Client: The target is a PepSY domain-containing protein from a Candidatus Bathyarchaeota archaeon: MEECKAMSSISNNSAQKIAREYLKKRKNTEKIEVSIVEQKDGVWVIRGTCPIDLEGHPWAEKFEVVIDQKGRVVSSDFSLL

The starting antibody Fv, numbered sequentially along each chain, is: VH: QVQLVQSGAEVKKPGASVKVSCKASGYSFTVYNMHWVRQAPGQGLEWIGKINPYFRRTHFNQKFEDRATLTVDRSTSTVYMELSSLRSEDTAVYYCAKDDDNAFDYWGQGTTVTVSS VL: DIQMTQSPSSLSASVGDRVTITCRTSGNNIFGLAWYQQKPGKAPKLLIYNVNKLQDAVPSRFSGSGSGTDYTLTISSLQPEDFATYYCQHYDSYSYTFGGGTKVEIK

The predicted pose of the binder on its target:
């Protein structure tokens, strides 16, 4: 029995790569520290930290980036530590 | 060309509810949070709350938490703000605003809500 | 809760003047600060985010600075189109608080 073709879905590593590239461009930095990668309800949720310059000093910001099964960024949130 | 277009002016009586819409275009609607801010006549800006349009996750200014509701229709890229139990002090211009990393980079044109007996 | 005290509440200045507007926080939990310009009958416009970062397409005569509880918006050479009210805003992703505003009038 030929099942219908499985929709191509992105891997953990591909989701992480997409999130890193998104964050590098959006935050203009190469310093992206991913700490959590989880798959939930058909999407990848990627959390970590990236630098932010506040008050003229280096600081860190938490991110949450969500990637769908087609590799599109569908949500992003940032919060200060 | 990011654009936020809000619904028209509303006149309400005390105790009623109002629902204001904000239609977004020109960006990936679900990727950025939407905020609501109001400005009473002759006064400053007051943050009401925000919604993540993908998860529909909301956060509110404690002052509005029991009266404000934020919802989204992703198929039309529209956010709705409903404020219940209206009082004369709720007379204001209500704005939607898109964020980018918590700064409000684009704003709607504003919706005047007048609450009077 | 962070309270924002903005001063002065209004000022008058001539074209070409250096204008300084200040915003003082209550000293608790300040992480991000933005400045907005609002012209009569219009929505606010973002000028400065994260204390000192200039928003795209905003003229370089606008600058932000500050730390701790004291923050400043500076207009290095006031132009006729800078007639507006200016607001500071504190934010930390869960709480967003605006200052009371500073009305700038051009002589």
């Amino acid at each position: 029995m030929e099942e219908c073709k499985a929709m191509s879905s992105i891997s953990n590593n591909s989701a992480q790569k997409i999130a890193r590239e998104y964050l590098k461009k959006r935050k203009n930095t190469e310093k992206i520290e991913v700490s959590i990668v989880e798959q939930k309800d058909g999407v990848w949720v990627i959390r970590g930290t990236c630098p932010i310059d506040l008050e003229g000093h280096p600081w860190a910001e938490k991110f949450e980036v969500v990637i769908d099964q087609k590799g599109r960024v569908v949500s992003s949130d940032f919060s200060l530590l | 060309q990011v654009q936020l277009v809000q619904s028209g002016a509303e006149v309400k009586k005390p105790g009623a509810s109002v629902k204001v819409s904000c239609k977004a275009s020109g960006y990936s609607f679900t990727v950025y949070n939407m905020h609501w801010v109001r400005q009473a006549p002759g006064q400053g800006l007051e943050w009401i709350g925000k919604i993540n349009p993908y998860f529909r996750r909301t956060h509110f200014n404690q002052k509005f938490e029991d009266r404000a509701t934020l919802t989204v229709d992703r198929s039309t890229s529209t956010v709705y703000m409903e404020l219940s139990s209206l009082r004369s002090e709720d007379t204001a211009v209500y704005y939607c605003a898109k964020d980018d990393d918590n700064a409000f980079d684009y704003w709607g044109q504003g919706t005047t809500v007048t609450v009077s007996s | 809760d962070i309270q924002m005290t903005q001063s002065p509440s209004s000022l008058s200045a001539s074209v070409g003047d250096r204008v300084t507007i200040t915003c003082r926080t209550s000293g608790n939990n300040i992480f991000g600060l933005a400045w907005y310009q609002q012209k009569p009958g219009k929505a606010p416009k973002l000028l400065i985010y994260n204390v000192n970062k200039l928003q795209d397409a905003v003229p370089s005569r606008f600058s932000g600075s500050g730390s701790g509880t004291d923050y400043t918006l500076t207009i290095s050479s006031l132009q006729p189109e800078d007639f507006a009210t200016y607001y500071c805003q504190h934010y930390d992703s869960y709480s967003y608080t605006f200052g009371g505003g500073t009305k700038v009038e051009i002589k």

Consultant: All structures and binding outcomes here are computational predictions, and none has been measured.

Client: What does VH Tyr32Leu do?

Consultant: Predicted affinity is about level with the start, so tyrosine stays. Its ring in CDR-H1 rests against target Arg26, whereas leucine only grazes target Tyr22 and Arg26. Elsewhere, hydrogen bonds are both gained and lost, perhaps balancing out.

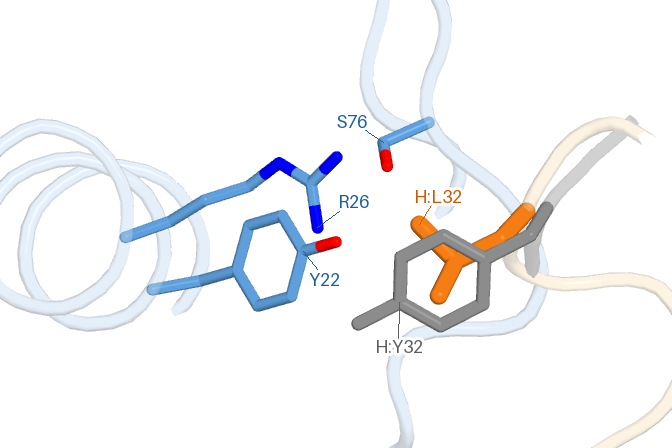
VH Tyr32Leu beside target Tyr22, Arg26 and Ser76, with the old side chain gray, the new one orange and target residues blue. Only one of the repeated predictions is pictured each time, with dashes for its possible hydrogen bonds; the text counts only contacts that most of the models share.

Client: And VH Thr30Ile with VL Tyr91Val?

Consultant: Predicted affinity falls sharply. VH Thr30 hydrogen-bonds to the backbone of target Val74, which an isoleucine side chain cannot do, while VL Tyr91 in CDR-L3 has no consistent target contact. The variant cannot be placed reliably, and neither substitution can be blamed alone.

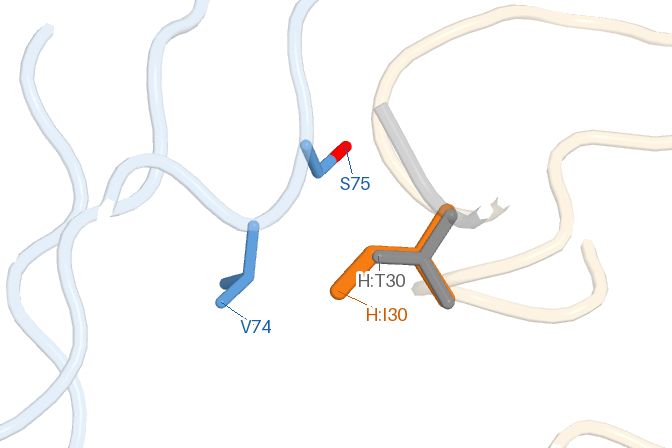
VH Thr30Ile, overlaid on the earlier design's pose, near target Val74 and Ser75.

Client: What about VH Tyr32Arg?

Consultant: There is little change in predicted affinity, and the starting design stands. Arginine trades the ring's packing against target Arg26 for hydrogen bonds to target Tyr22 and Ser76. It also brings positive charge near Arg26, which may cancel the benefit.

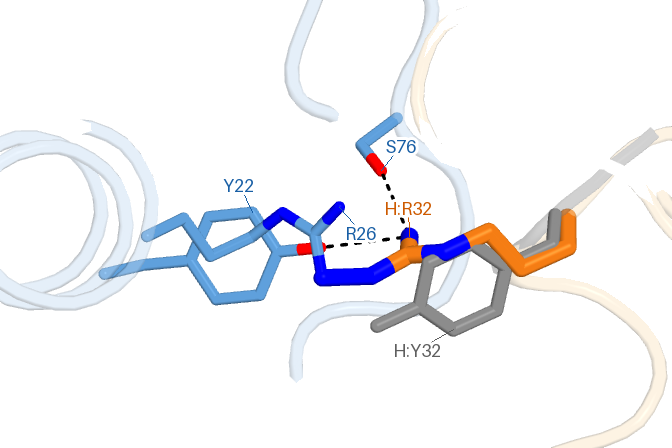
VH Tyr32Arg with target Tyr22, Arg26 and Ser76.

Client: How does VH Tyr54Pro fare?

Consultant: It brings a large fall in predicted affinity. This CDR-H2 tyrosine lies against target Val74 and Ser75, and with proline no dependable binding pose emerges. Proline probably removes useful packing surface and may also distort the loop.

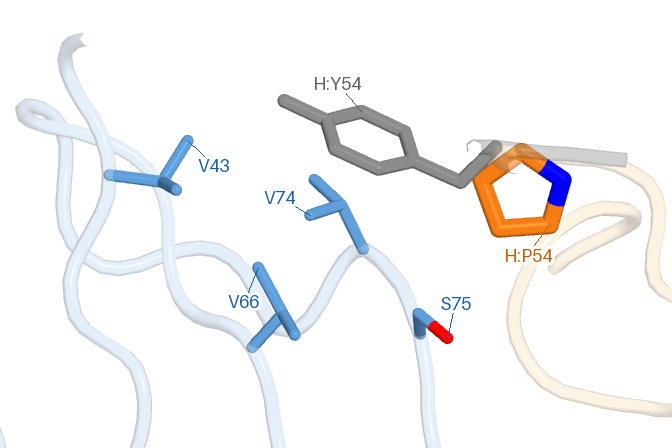
VH Tyr54Pro with target Val43, Val66, Val74 and Ser75.

Client: What happens with VL Asn52Tyr?

Consultant: Predicted affinity rises, making this the best design so far. The asparagine in CDR-L2 only brushes target Gly56. Tyrosine hydrogen-bonds to target Asp53 and lies along Asp53, Leu54 and Glu55. A large ring with a polar tip seems well suited to this mix of acidic and hydrophobic residues.

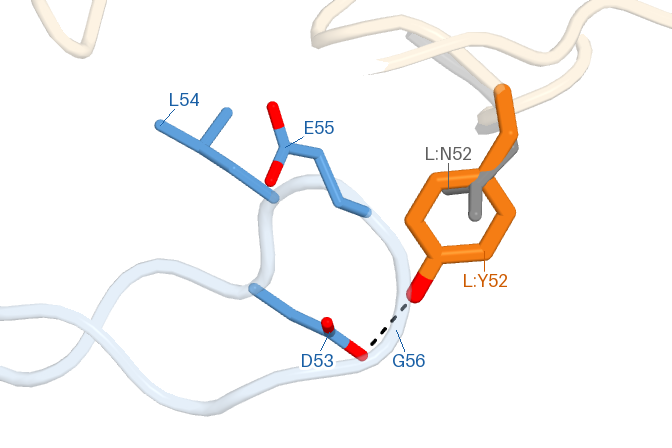
VL Asn52Tyr with target Asp53, Leu54, Glu55 and Gly56.

Client: From there, what do VH Tyr54Phe and VL Tyr52Thr do together?

Consultant: Predicted affinity falls, so both tyrosines stay. Phenylalanine still covers target Val74 and Ser75 but loses Val43. Threonine gives up the hydrogen bond and packing around target Asp53 and scarcely reaches Glu55. The VL loss looks larger, though this variant does not separate the effects.

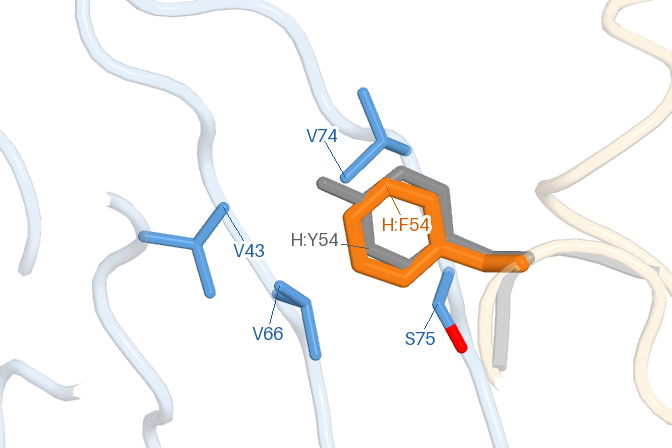
VH Tyr54Phe with target Val43, Val66, Val74 and Ser75.

Client: And VL Phe31Lys?

Consultant: Against the best design so far, predicted affinity falls. This CDR-L1 phenylalanine lightly touches target Leu54 and Leu80, while lysine only skims Leu54. VH Asp101 also loses its packing against target Phe78. A charged side chain may be a poor match for these hydrophobic neighbours.

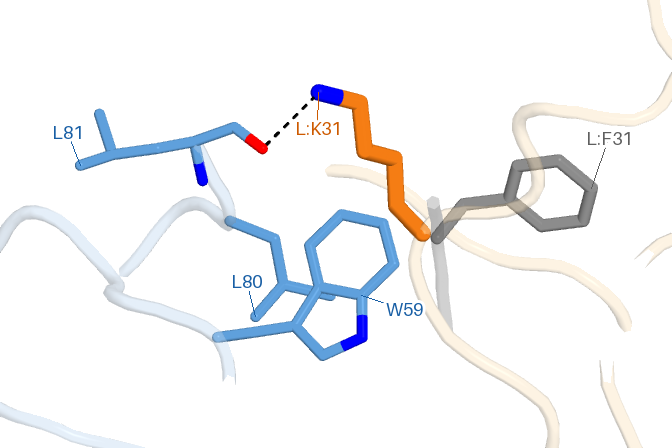
VL Phe31Lys with target Trp59, Leu80 and Leu81.

Client: What does VH Tyr54Trp give?

Consultant: A fall in predicted affinity. Tryptophan keeps the tyrosine's contacts and adds target Val66, and further contacts appear elsewhere. However, VH Asn52 loses its hydrogen bond to target Asp77, and VH Asp101 and Asn102 lose their hold on target Phe78. The bulkier ring may shift the binder at these interactions' expense.

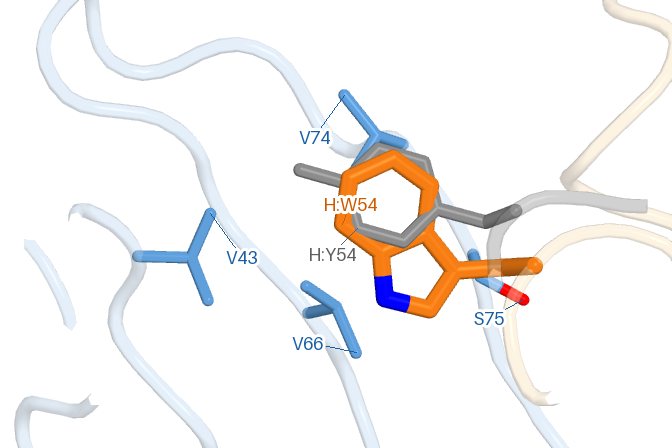
VH Tyr54Trp with target Val43, Val66, Val74 and Ser75.

Client: How about VH Asn33Lys with VL Tyr52Asn?

Consultant: Predicted affinity falls steeply. Lysine turns a hydrogen bond with target Asp77 into a salt bridge, but the VL reversion removes the tyrosine's contacts, and VL Asn50 leaves target Ile52 and Leu54. Undoing the earlier gain probably explains part of the fall; the lysine's share is unknown.

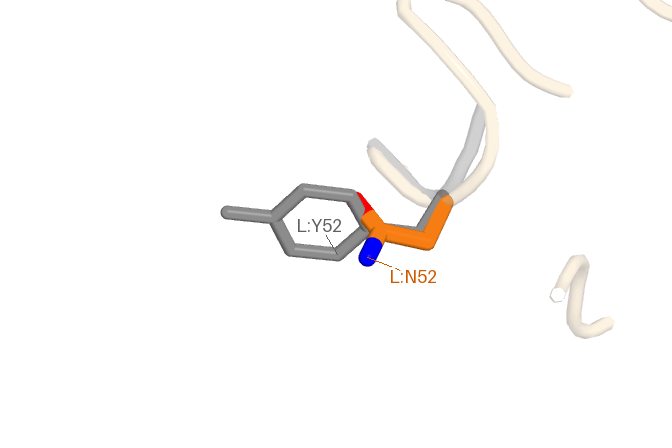
VL Tyr52Asn, with the old binder overlaid on the new pose and no target residue close enough to draw.

Client: And VH Asn52Tyr with VH Asn102Ser?

Consultant: The pair makes predicted affinity fall a long way. VH Asn52 in CDR-H2 hydrogen-bonds to target Ser75 and Asp77, and VH Asn102 in CDR-H3 to the backbone of target Phe78. The variant's placement is too uncertain to show what replaces those bonds or which substitution is responsible.

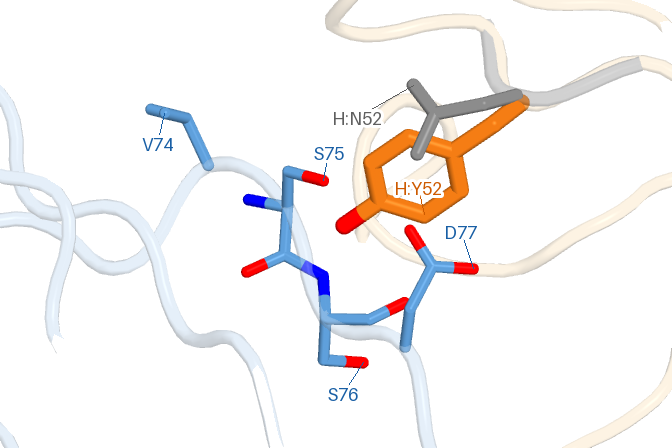
VH Asn52Tyr, overlaid on the earlier design's pose, near target Val74, Ser75, Ser76 and Asp77.

Client: What comes of VH Tyr32Val?

Consultant: Predicted affinity falls sharply. Valine hardly reaches target Arg26 and Ser76, and other VH residues lose contacts with target Asp77 and Phe78. Leucine lost those same contacts in the starting design without a penalty, so they do not explain the difference. Valine's shorter, beta-branched shape may fit this loop poorly.

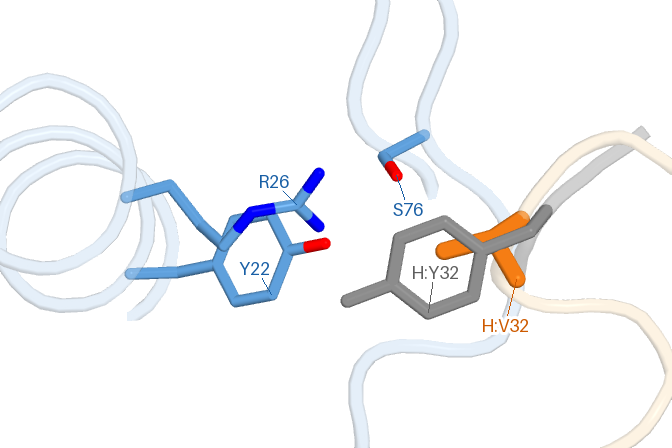
VH Tyr32Val with target Tyr22, Arg26 and Ser76.

Client: What about VH Asn102Phe?

Consultant: Predicted affinity falls, and asparagine stays. The ring leans on target Phe78 but cannot keep the hydrogen bond to its backbone. Despite some new contacts, VL Asn50 loses its packing and VL Tyr52 its hydrogen bond to target Asp53. Hydrophobic contact seems a poor replacement for the polar one here.

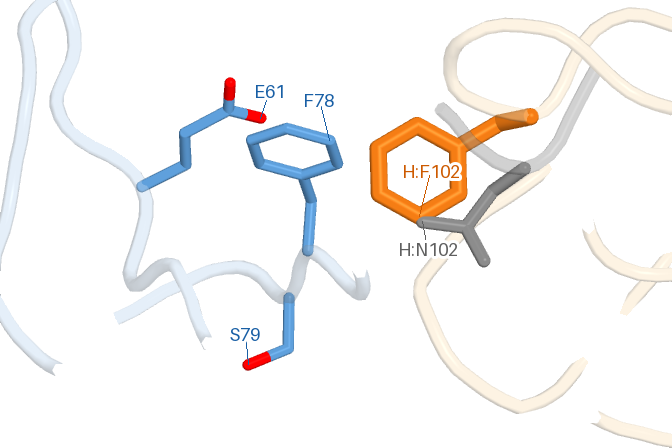
VH Asn102Phe with target Glu61, Phe78 and Ser79.

Client: How does VL Ser93Lys do?

Consultant: With lysine, predicted affinity rises, and this becomes the best design so far. Serine in CDR-L3 contacts only target Ser79, while lysine also reaches Asp77. Positive charge near that acid plausibly helps, although no salt bridge appears here. The gain comes despite VL Tyr52 losing its hydrogen bond to target Asp53.

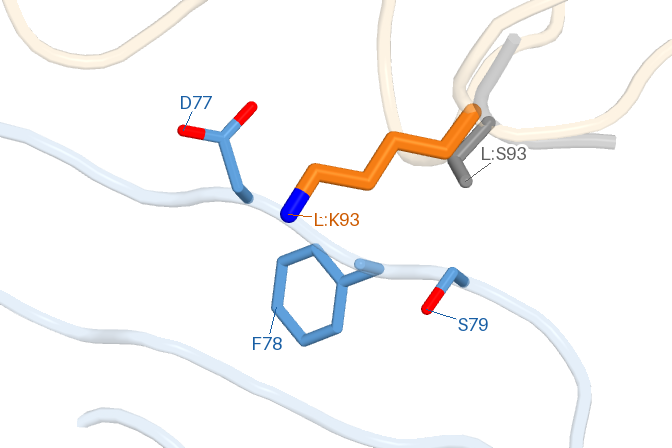
VL Ser93Lys with target Asp77, Phe78 and Ser79.

Client: And VH Asn102Leu?

Consultant: There is a large fall in predicted affinity. Leucine loses the hydrogen bond to the backbone of target Phe78 and makes only glancing contact with Glu61, Phe78 and Leu80. It is close to asparagine in size, so this result and the phenylalanine one suggest that polarity matters here.

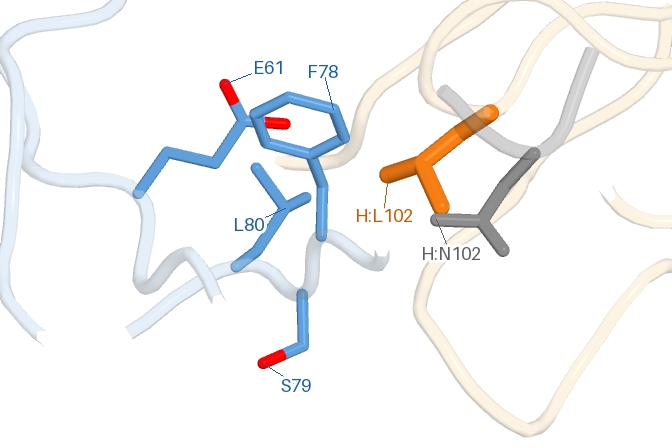
VH Asn102Leu with target Glu61, Phe78, Ser79 and Leu80.

Client: What do VL Asn29Gly and VL Gly32Arg do together?

Consultant: Predicted affinity rises, and both CDR-L1 substitutions are carried forward. VL position 29 has no lasting target contact before or after. Where VL Gly32 just grazed target Leu80, arginine stretches across Ile52, Leu54 and Leu80 and forms a salt bridge with target Glu61. VL Asp92 also gains a hydrogen bond to the backbone of target Leu80. Filling this space is a plausible cause, but the new glycine may also help the loop adjust.

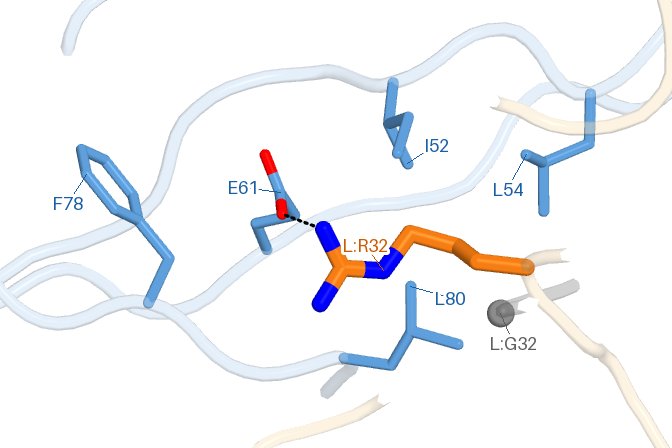
VL Gly32Arg with target Ile52, Leu54, Glu61, Phe78 and Leu80.

Client: What happens with VL Arg32Leu?

Consultant: Predicted affinity holds about steady, so arginine stays. Leucine keeps the packing against target Leu80 but loses Ile52, Leu54 and the salt bridge to Glu61. That suggests the charge pair is dispensable and that covering Leu80 may be enough.

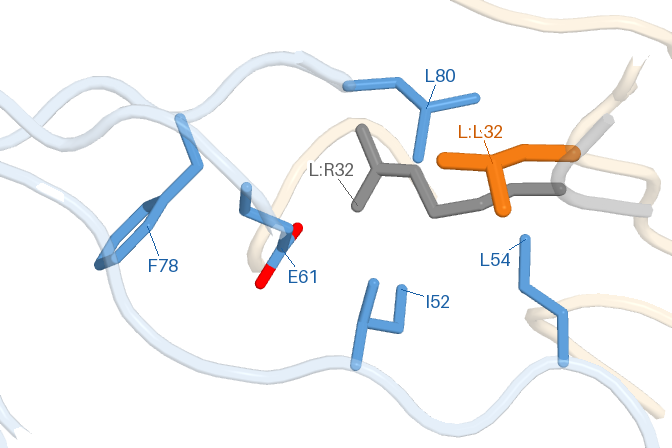
VL Arg32Leu with target Ile52, Leu54, Glu61, Phe78 and Leu80.

Client: And VH Tyr54Val?

Consultant: Predicted affinity falls far below that of the best design so far. Valine touches target Val74 and Ser75 just as tyrosine does, and only the packing of VL Asn50 against target Ile52 is lost, so the contacts explain little. A flat ring may cover this patch more fully.

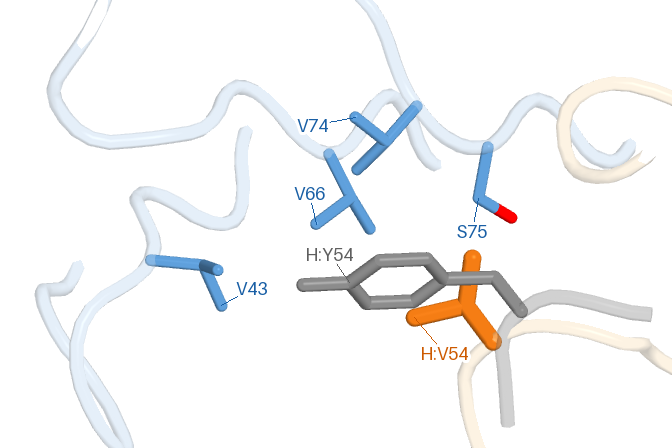
VH Tyr54Val with target Val43, Val66, Val74 and Ser75.

Client: What does VH Asn52Tyr do alone?

Consultant: It leaves predicted affinity about the same and is not adopted. Tyrosine loses the hydrogen bond to target Ser75 but both bonds to and rests against Asp77. VL Lys93 gains a salt bridge to target Asp77, while VH Asn33 loses its hydrogen bond there and VH Arg57 its salt bridges to target Glu64 and Asp77. These changes may offset each other. The result casts suspicion on VH Asn102Ser in the earlier pair, although the background has since changed.

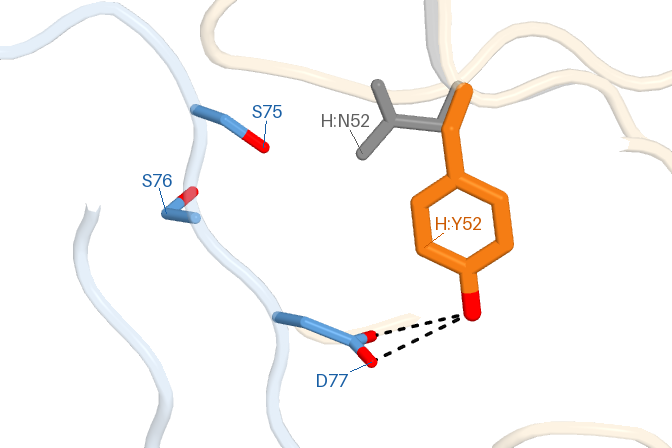
VH Asn52Tyr with target Ser75, Ser76 and Asp77.

Client: Which design is best overall?

Consultant: The one combining VL Asn29Gly, Gly32Arg, Asn52Tyr and Ser93Lys with an unchanged VH. Its predicted affinity is far above the start, and its interface is modelled with confidence.

Its sequence is: VH: QVQLVQSGAEVKKPGASVKVSCKASGYSFTVYNMHWVRQAPGQGLEWIGKINPYFRRTHFNQKFEDRATLTVDRSTSTVYMELSSLRSEDTAVYYCAKDDDNAFDYWGQGTTVTVSS VL: DIQMTQSPSSLSASVGDRVTITCRTSGNGIFRLAWYQQKPGKAPKLLIYNVYKLQDAVPSRFSGSGSGTDYTLTISSLQPEDFATYYCQHYDKYSYTFGGGTKVEIK

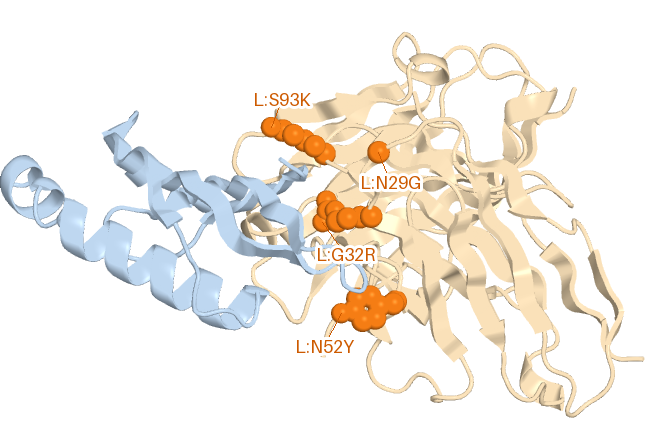
The whole final complex, with the target pale blue, the binder pale orange and side chains that differ from the start as orange spheres.

Client: So what does this target want from a binder?

Consultant: The predictions favor a VH that follows target Val73 to Asp77, with hydrogen bonds from VH Thr30, Val31, Asn33 and Asn52, and with VH Arg57 pairing with target Glu64 and Asp77. They prefer tyrosine at VH 54 and asparagine at VH 102, although the latter's hydrogen bond is not evident in the final model. VH 32 accepts tyrosine, leucine or arginine, and VH 52 tolerates tyrosine.

In VL, they favor side chains that reach further: tyrosine at 52 against target Asp53 to Glu55, lysine at 93 near target Asp77, and arginine or leucine at 32 over target Leu80, alongside glycine at VL 29.

They argue against proline, valine or tryptophan at VH 54, valine at VH 32, leucine or phenylalanine at VH 102, and lysine at VL 31. Added contacts appear most useful when the VH hydrogen bonds around target Asp77 survive.